The starting design is a helical minibinder of 91 residues, modelled against the strands and flanking helices of an AtuA-like ferredoxin-fold domain-containing protein from Pseudomonadota. All structures and binding changes here are computed, not measured.

Target: MAELSVPLHKIAHARAGDKDNRLNISLFPYDPAHWHMLAKQVTPERIREHFSRRKPTSITRHDLPVLGGFNIVLENALGGGVNSSLYLDAHGKCLSFHLLSMPILLSENCNV

Starting binder: GITLEDIKKVLEANKDIFDEEERKFYIEQFKKSKDPILALMRIAFSAGFYKGGAEKIFEFAKKLLSPEAFEKMKKEALESIEELKKEEANQ

Predicted complex (target, then binder):
Amino acid sequence: MAELSVPLHKIAHARAGDKDNRLNISLFPYDPAHWHMLAKQVTPERIREHFSRRKPTSITRHDLPVLGGFNIVLENALGGGVNSSLYLDAHGKCLSFHLLSMPILLSENCNV
Amino acid sequence: GITLEDIKKVLEANKDIFDEEERKFYIEQFKKSKDPILALMRIAFSAGFYKGGAEKIFEFAKKLLSPEAFEKMKKEALESIEELKKEEANQ
């Protein structure tokens, strides 16, 4: 059985929104049937590794099963190696795009 | 029921909240999800981070859903928004 590694943006969307030095990333799979598979792969541990250069002090994933998604909170991620004076709209979009670059293994969807 | 045209209408009416890329996302999500109530909940949740945004989506949804489905959708969207608003109390 072939497993396909795809970037998260192929199967989900993320929107960043935050205030101060806290980043909230809402992550919504296009197909809610992928929720459980993403819950197993988009873990706080993998998020921390993926954002290691930002040096967040805390990462919390809130499961939103009714919405079929997640809300991910990264503390101090906006200032971890870049001054925290960066504005959220530009910096937050970069961080949501960065989350969306995370590799995801798809065993049921080998075709794309 | 809720149609793709309904989703397009609510997104078109709220271009100040949703840019073109986000509107495309919600349209594609609706096409793939087969769950139109979920699509509206996600739209309302996202709009809730914008002043008055969730209310605009709730007014639209109220006309399309049974009272029971609307209240459930509204409750779940607001609970998710309120969870994140607690963090603003640290200002």

Binder helix 3 lies at the centre, where L38, M41 and F45 cover target L67, and R42 rests on target F28 while hydrogen-bonding to the backbone of target P29, L67 and G68. Helix 2 lines target Y30, and helix 5 runs along the other flank. Binder D19, E22 and E87 form salt bridges with target K93, R15 and R22, respectively.

If we introduce S33E/E83M, we see looser predicted binding. Binder S33 and E83 only graze target P32 and H62, respectively, and the variant has no reliable pose, so the contacts leave the loss unexplained.

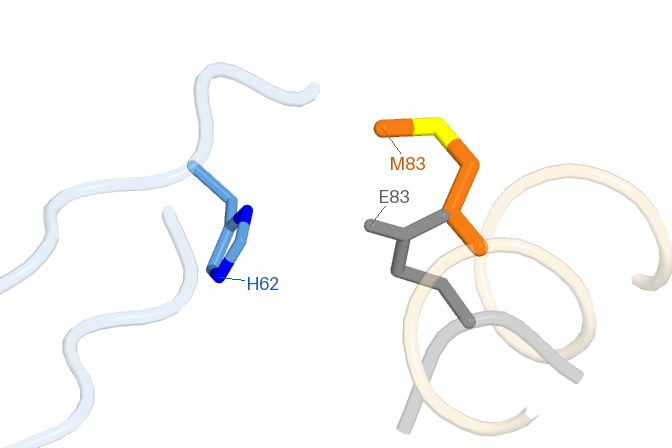
E83M near target H62, with the variant overlaid on the earlier pose (old side chain gray, new orange, target blue). These views use one predicted model apiece and draw its polar contacts as dashes; the text counts only contacts that most of the models share.

The predicted effect of F45S/E76W/E87Y is strongly unfavorable. Binder F45 normally covers target F28, L64 and L67, while E76 meets target V66 and E87 pairs with target R22. The variant cannot be placed with confidence, but serine probably leaves the hydrophobic patch poorly covered.

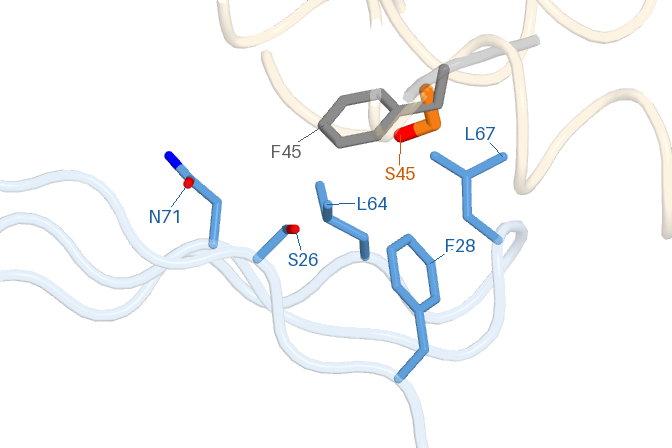
F45S beside target F28, L64 and L67.

L38E/E87L/Q91N, applied to the starting design, yields a looser predicted binder with an uncertain pose. Binder L38 lies against nonpolar target P32 and L67, a plausibly poor setting for a carboxylate. E87L also removes the charge that pairs with target R22, whereas Q91 has no lasting contact to lose.

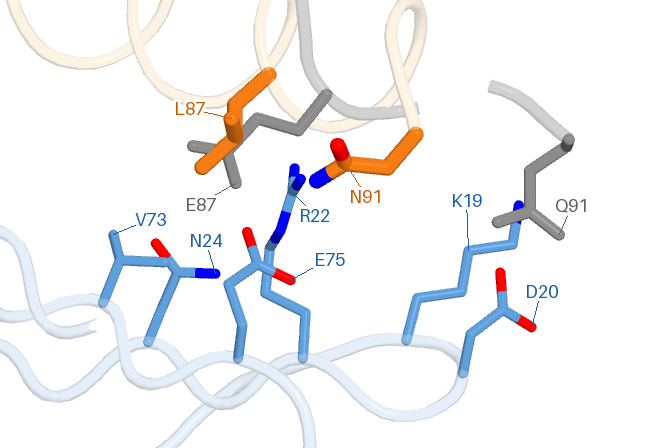
E87L and Q91N near target K19, R22 and N24, with the variant overlaid on the earlier pose.

The computed call for E22R/S46W is a loss, and no dependable pose emerges. Both original residues engage target R15, E22 through a salt bridge and S46 through its backbone. Arginine may repel that partner, and tryptophan may crowd it.

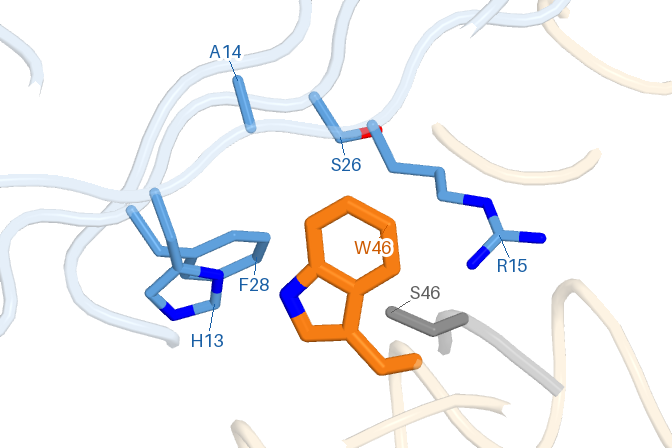
S46W near target H13, R15 and F28.

Introducing K32R/E87L greatly increases predicted affinity, making this the best design so far. Binder R32 keeps the lysine's contact with target Y30, while position 87 trades its salt bridge with target R22 for packing against target H62. Binder Y50 also gains contact with target G17 and a hydrogen bond to target S26. The benefit may come from this broader settling of the interface, and neither replacement can claim it alone.

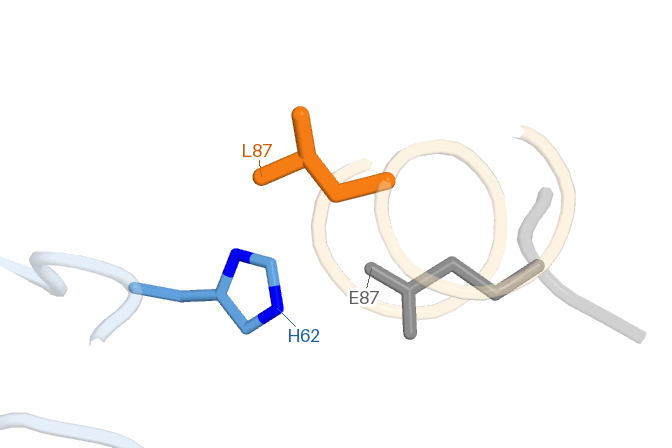
E87L beside target H62, with the old binder overlaid on the new pose.

For this new binder, V10L/L64K is predicted to hinder binding severely. Neither position holds a steady target contact before or after, yet binder M41 loses its packing with target L67, and Y50 with target R15 and G17. Altered packing of binder helices 1 and 4 may be distorting the binding face.

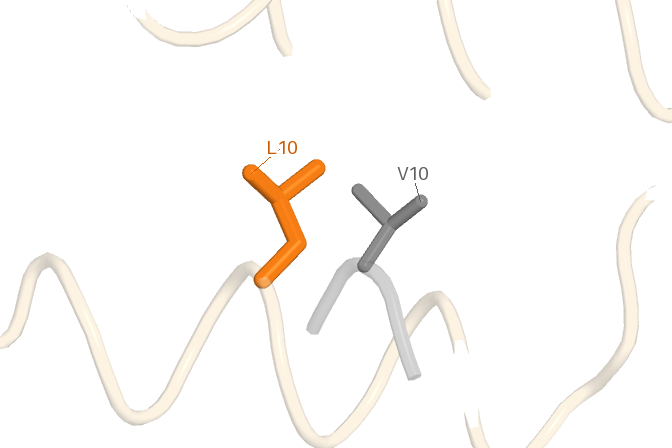
V10L, with no target residue close enough to draw.

With E22V/Q29R/S46N, we see much looser modelled binding. Binder V22 still touches target R15 but cannot form the salt bridge, a likely cost. R29 adds contact with target H13 and a hydrogen bond to target Y30, which do not rescue the variant, and position 46 remains marginal.

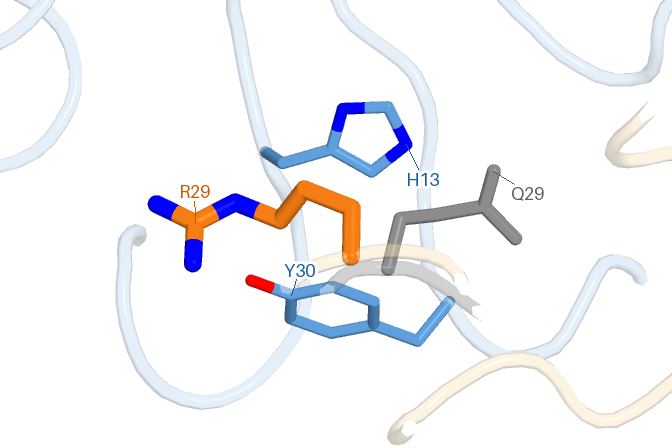
Q29R beside target H13 and Y30, with the old binder overlaid on the new pose.

The expected effect of Q29L/G48A/Y50F is unfavorable for binding. Binder L29 keeps target Y30 and adds target H13, while position 48 stays out of contact. F50 preserves ring packing but lacks the tyrosine's hydrogen bonds to target S26 and the target R15 backbone, suggesting that this site rewards a polar group on the ring.

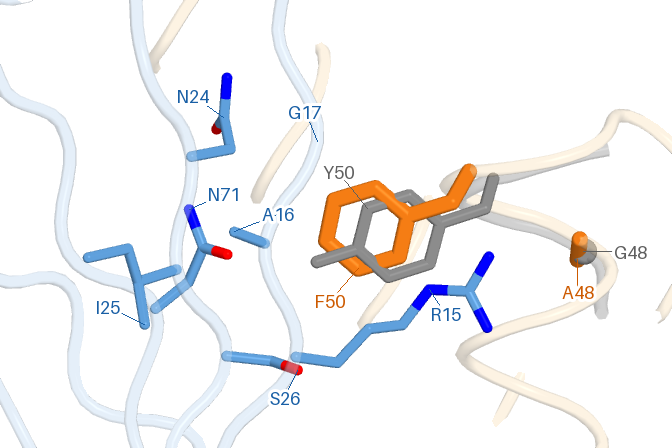
Y50F and G48A near target R15, G17, N24 and S26.

E21Q/R42Y yields a far looser predicted binder, without a reliable pose. Binder E21 only brushes target H13, so suspicion falls on R42. Its guanidinium donates hydrogen bonds to the target backbone at P29, L67 and G68, an arrangement that a rigid tyrosine is unlikely to reproduce.

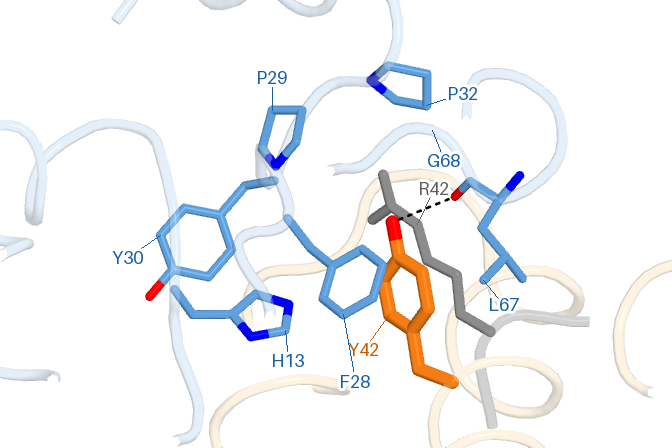
R42Y among target F28, P29, L67 and G68.

The computed call for E22D/R42F is a large loss, with the pose unresolved. Aspartate shortens the binder's reach toward target R15, and phenylalanine has no side-chain donor for the target backbone that R42 binds. Both may contribute.

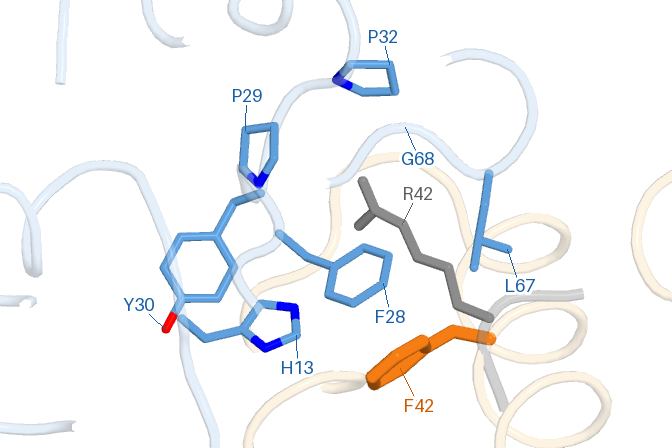
R42F among target F28, P29, L67 and G68.

Introducing Q29V/S33K/M41K increases predicted affinity, and these replacements join K32R/E87L in the best design so far. Binder V29 stays against target Y30, and K33 turns a glancing position into a salt bridge with target D31. K41 retains the methionine's packing with target L67 and adds a hydrogen bond to the backbone of target V66, a dual role suited to lysine's nonpolar stem and charged tip. Binder Y50 and L84 also gain contacts with target N24 and L64, respectively. The individual contributions are not separated.

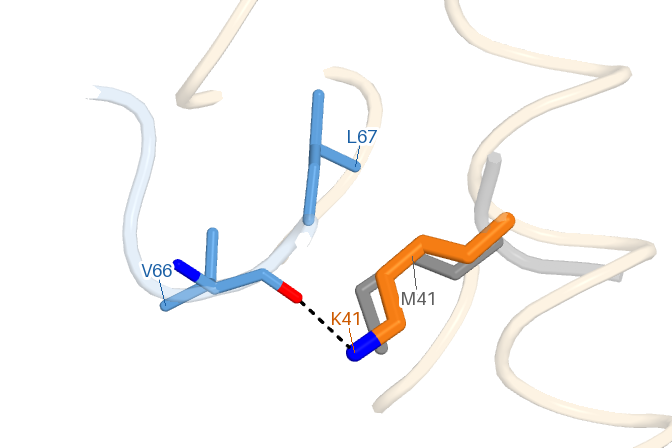
M41K beside target V66 and L67.

For this updated binder, R42F/L87A is expected to hinder binding greatly. No trustworthy pose results, but phenylalanine again cannot supply the hydrogen bonds of R42, and alanine is probably too short to replace L87 against target H62.

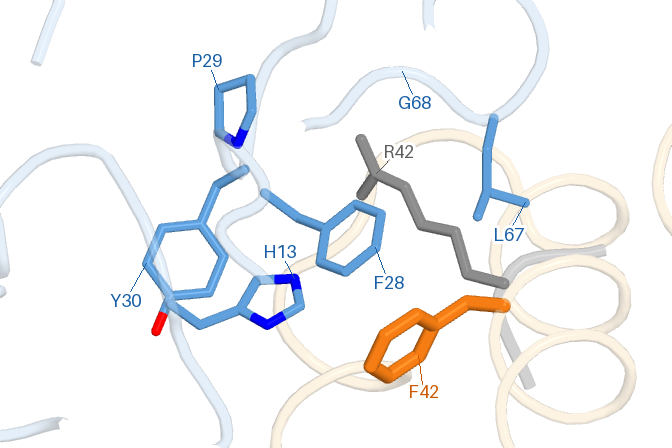
R42F near target H13, F28, P29 and L67.

If we introduce V29M/K41L/Y50T, predicted binding becomes much looser. Binder M29 still meets target Y30, and L41 touches target V66 and L67 without the lysine's hydrogen bond. T50 loses the tyrosine's whole hold on target R15, G17, N24 and S26, plausibly the main cost. The salt bridge from binder D19 to target K93 also disappears.

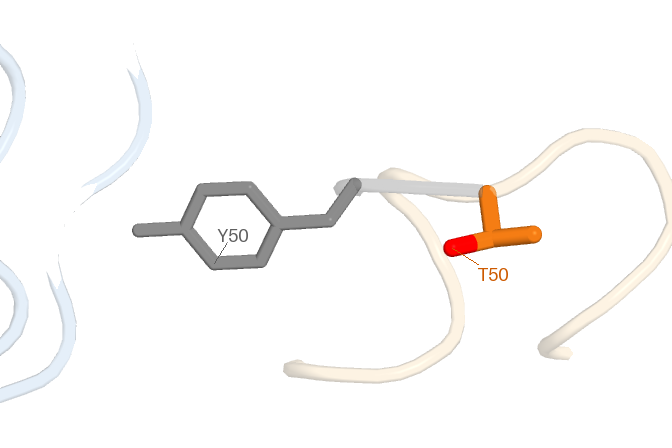
Y50T, with the old binder overlaid on the new pose and no target residue close enough to draw.

The modelled effect of Y26S/R42L/E88D is strongly unfavorable, and the variant's placement is uncertain. Binder Y26 only skims target F28, as E88 does target K19, R22 and N24, so the likeliest cause is that leucine cannot donate the hydrogen bonds of binder R42.

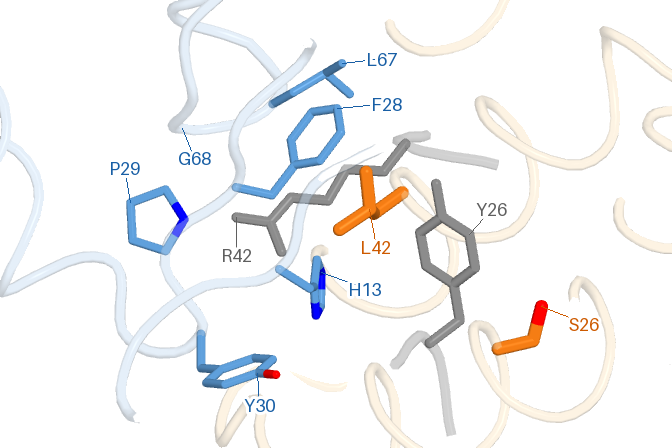
R42L and Y26S near target F28, P29, L67 and G68.

F25L/F45V/Y50D yields a far looser predicted binder, and the pose shifts. Binder L25 and V45 both lose target F28, and V45 also loses target L64. D50 forms a salt bridge with target R15 in place of the tyrosine's packing and hydrogen bonds. A new charge pair apparently cannot make up for so much aromatic surface.

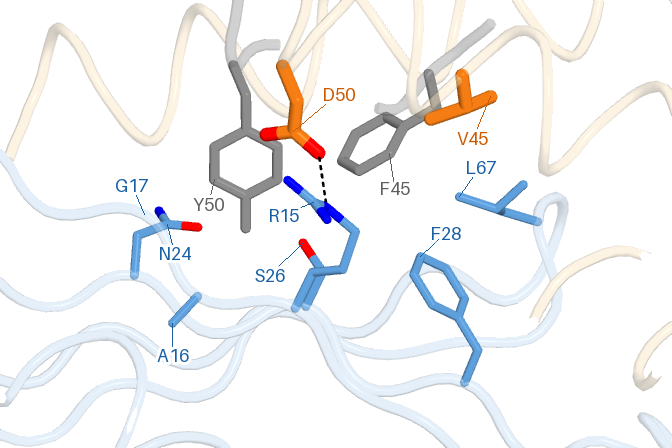
Y50D and F45V near target R15, S26, F28 and L67.

The computed call for K33S/E88L is essentially no change, and the pair is not carried forward. Binder S33 gives up the salt bridge with target D31, while the formerly marginal position 88 now touches target N24 and hydrogen-bonds through its backbone to target R22. These changes may offset each other, or both may matter little.

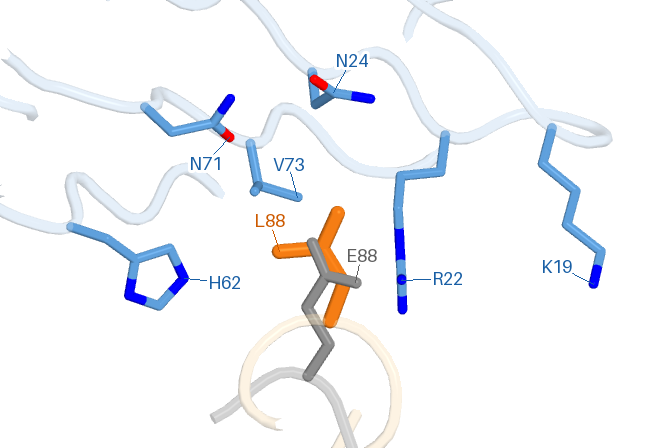
E88L near target K19, R22 and N24.

Introducing R42N/L87H leaves predicted affinity about the same, so the best design so far stands. Binder N42 keeps contact with target F28 and a hydrogen bond to the target L67 backbone, and H87 meets target H62 as leucine does. A small donor thus seems able to stand in for arginine, at least alongside H87, despite losing the bonds to target P29 and G68.

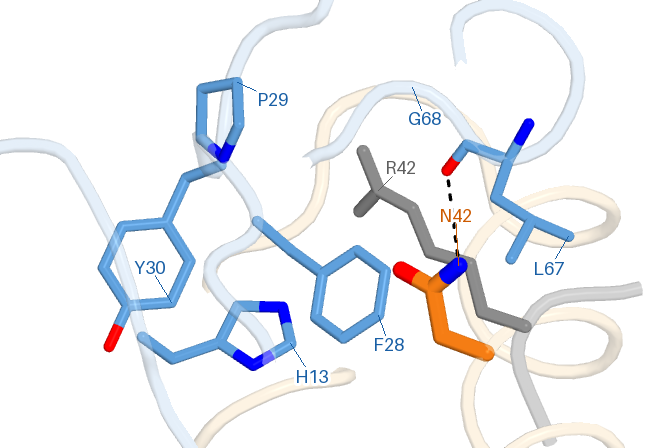
R42N among target F28, P29, L67 and G68.

For this binder, I17D/E22R/F45L is predicted to hinder binding severely. Binder D17 and R22 both lose their predecessors' contact with target R15, and L45 keeps target L67 but no longer reaches target F28 or L64. Charge repulsion and thinner hydrophobic cover are both plausible causes.

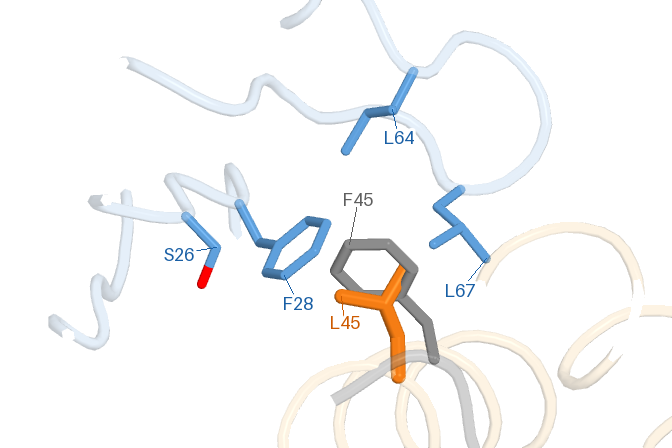
F45L near target F28, L64 and L67.

If we introduce E22D/K41H/S80D, we see much looser modelled binding. Binder D22 keeps the salt bridge with target R15 but loses the glutamate's packing, and H41 lacks the hydrogen bond to target V66. D80 brings a charge against hydrophobic target L67, where it probably costs more to shed water than serine does.

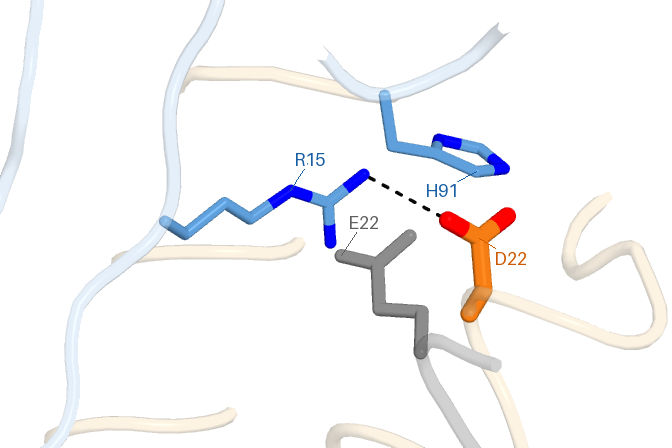
E22D near target R15 and H91, with the old binder overlaid on the new pose.

The best design overall carries Q29V/K32R/S33K/M41K/E87L and is predicted to bind far better than the start, with a confidently modelled interface.

Final binder: GITLEDIKKVLEANKDIFDEEERKFYIEVFKRKKDPILALKRIAFSAGFYKGGAEKIFEFAKKLLSPEAFEKMKKEALESIEELKKLEANQ

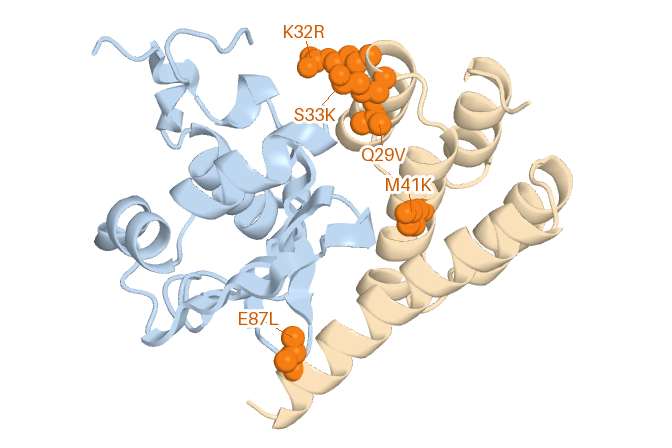
The final complex, target pale blue and binder pale orange, with side chains that differ from the start as orange spheres.

The predictions favor a binder anchored by helix 3: phenylalanine at 45 over target F28, L64 and L67, tyrosine at 50 to pack and hydrogen-bond around target R15 and S26, and a suitably shaped donor at 42, arginine or perhaps asparagine, facing the target backbone. Glutamate at binder position 22 suits target R15, and leucine at 38 suits target P32 and L67. Around this core, binder R32 with L87, and V29 with K33 and K41, are favored as groups.

Judging from combined replacements, the changes to avoid are aromatic or purely nonpolar side chains at 42, smaller ones at 45 and 50, shortening or removing the acid at 22, acids against target L67, and disturbance of the binder's supporting helices.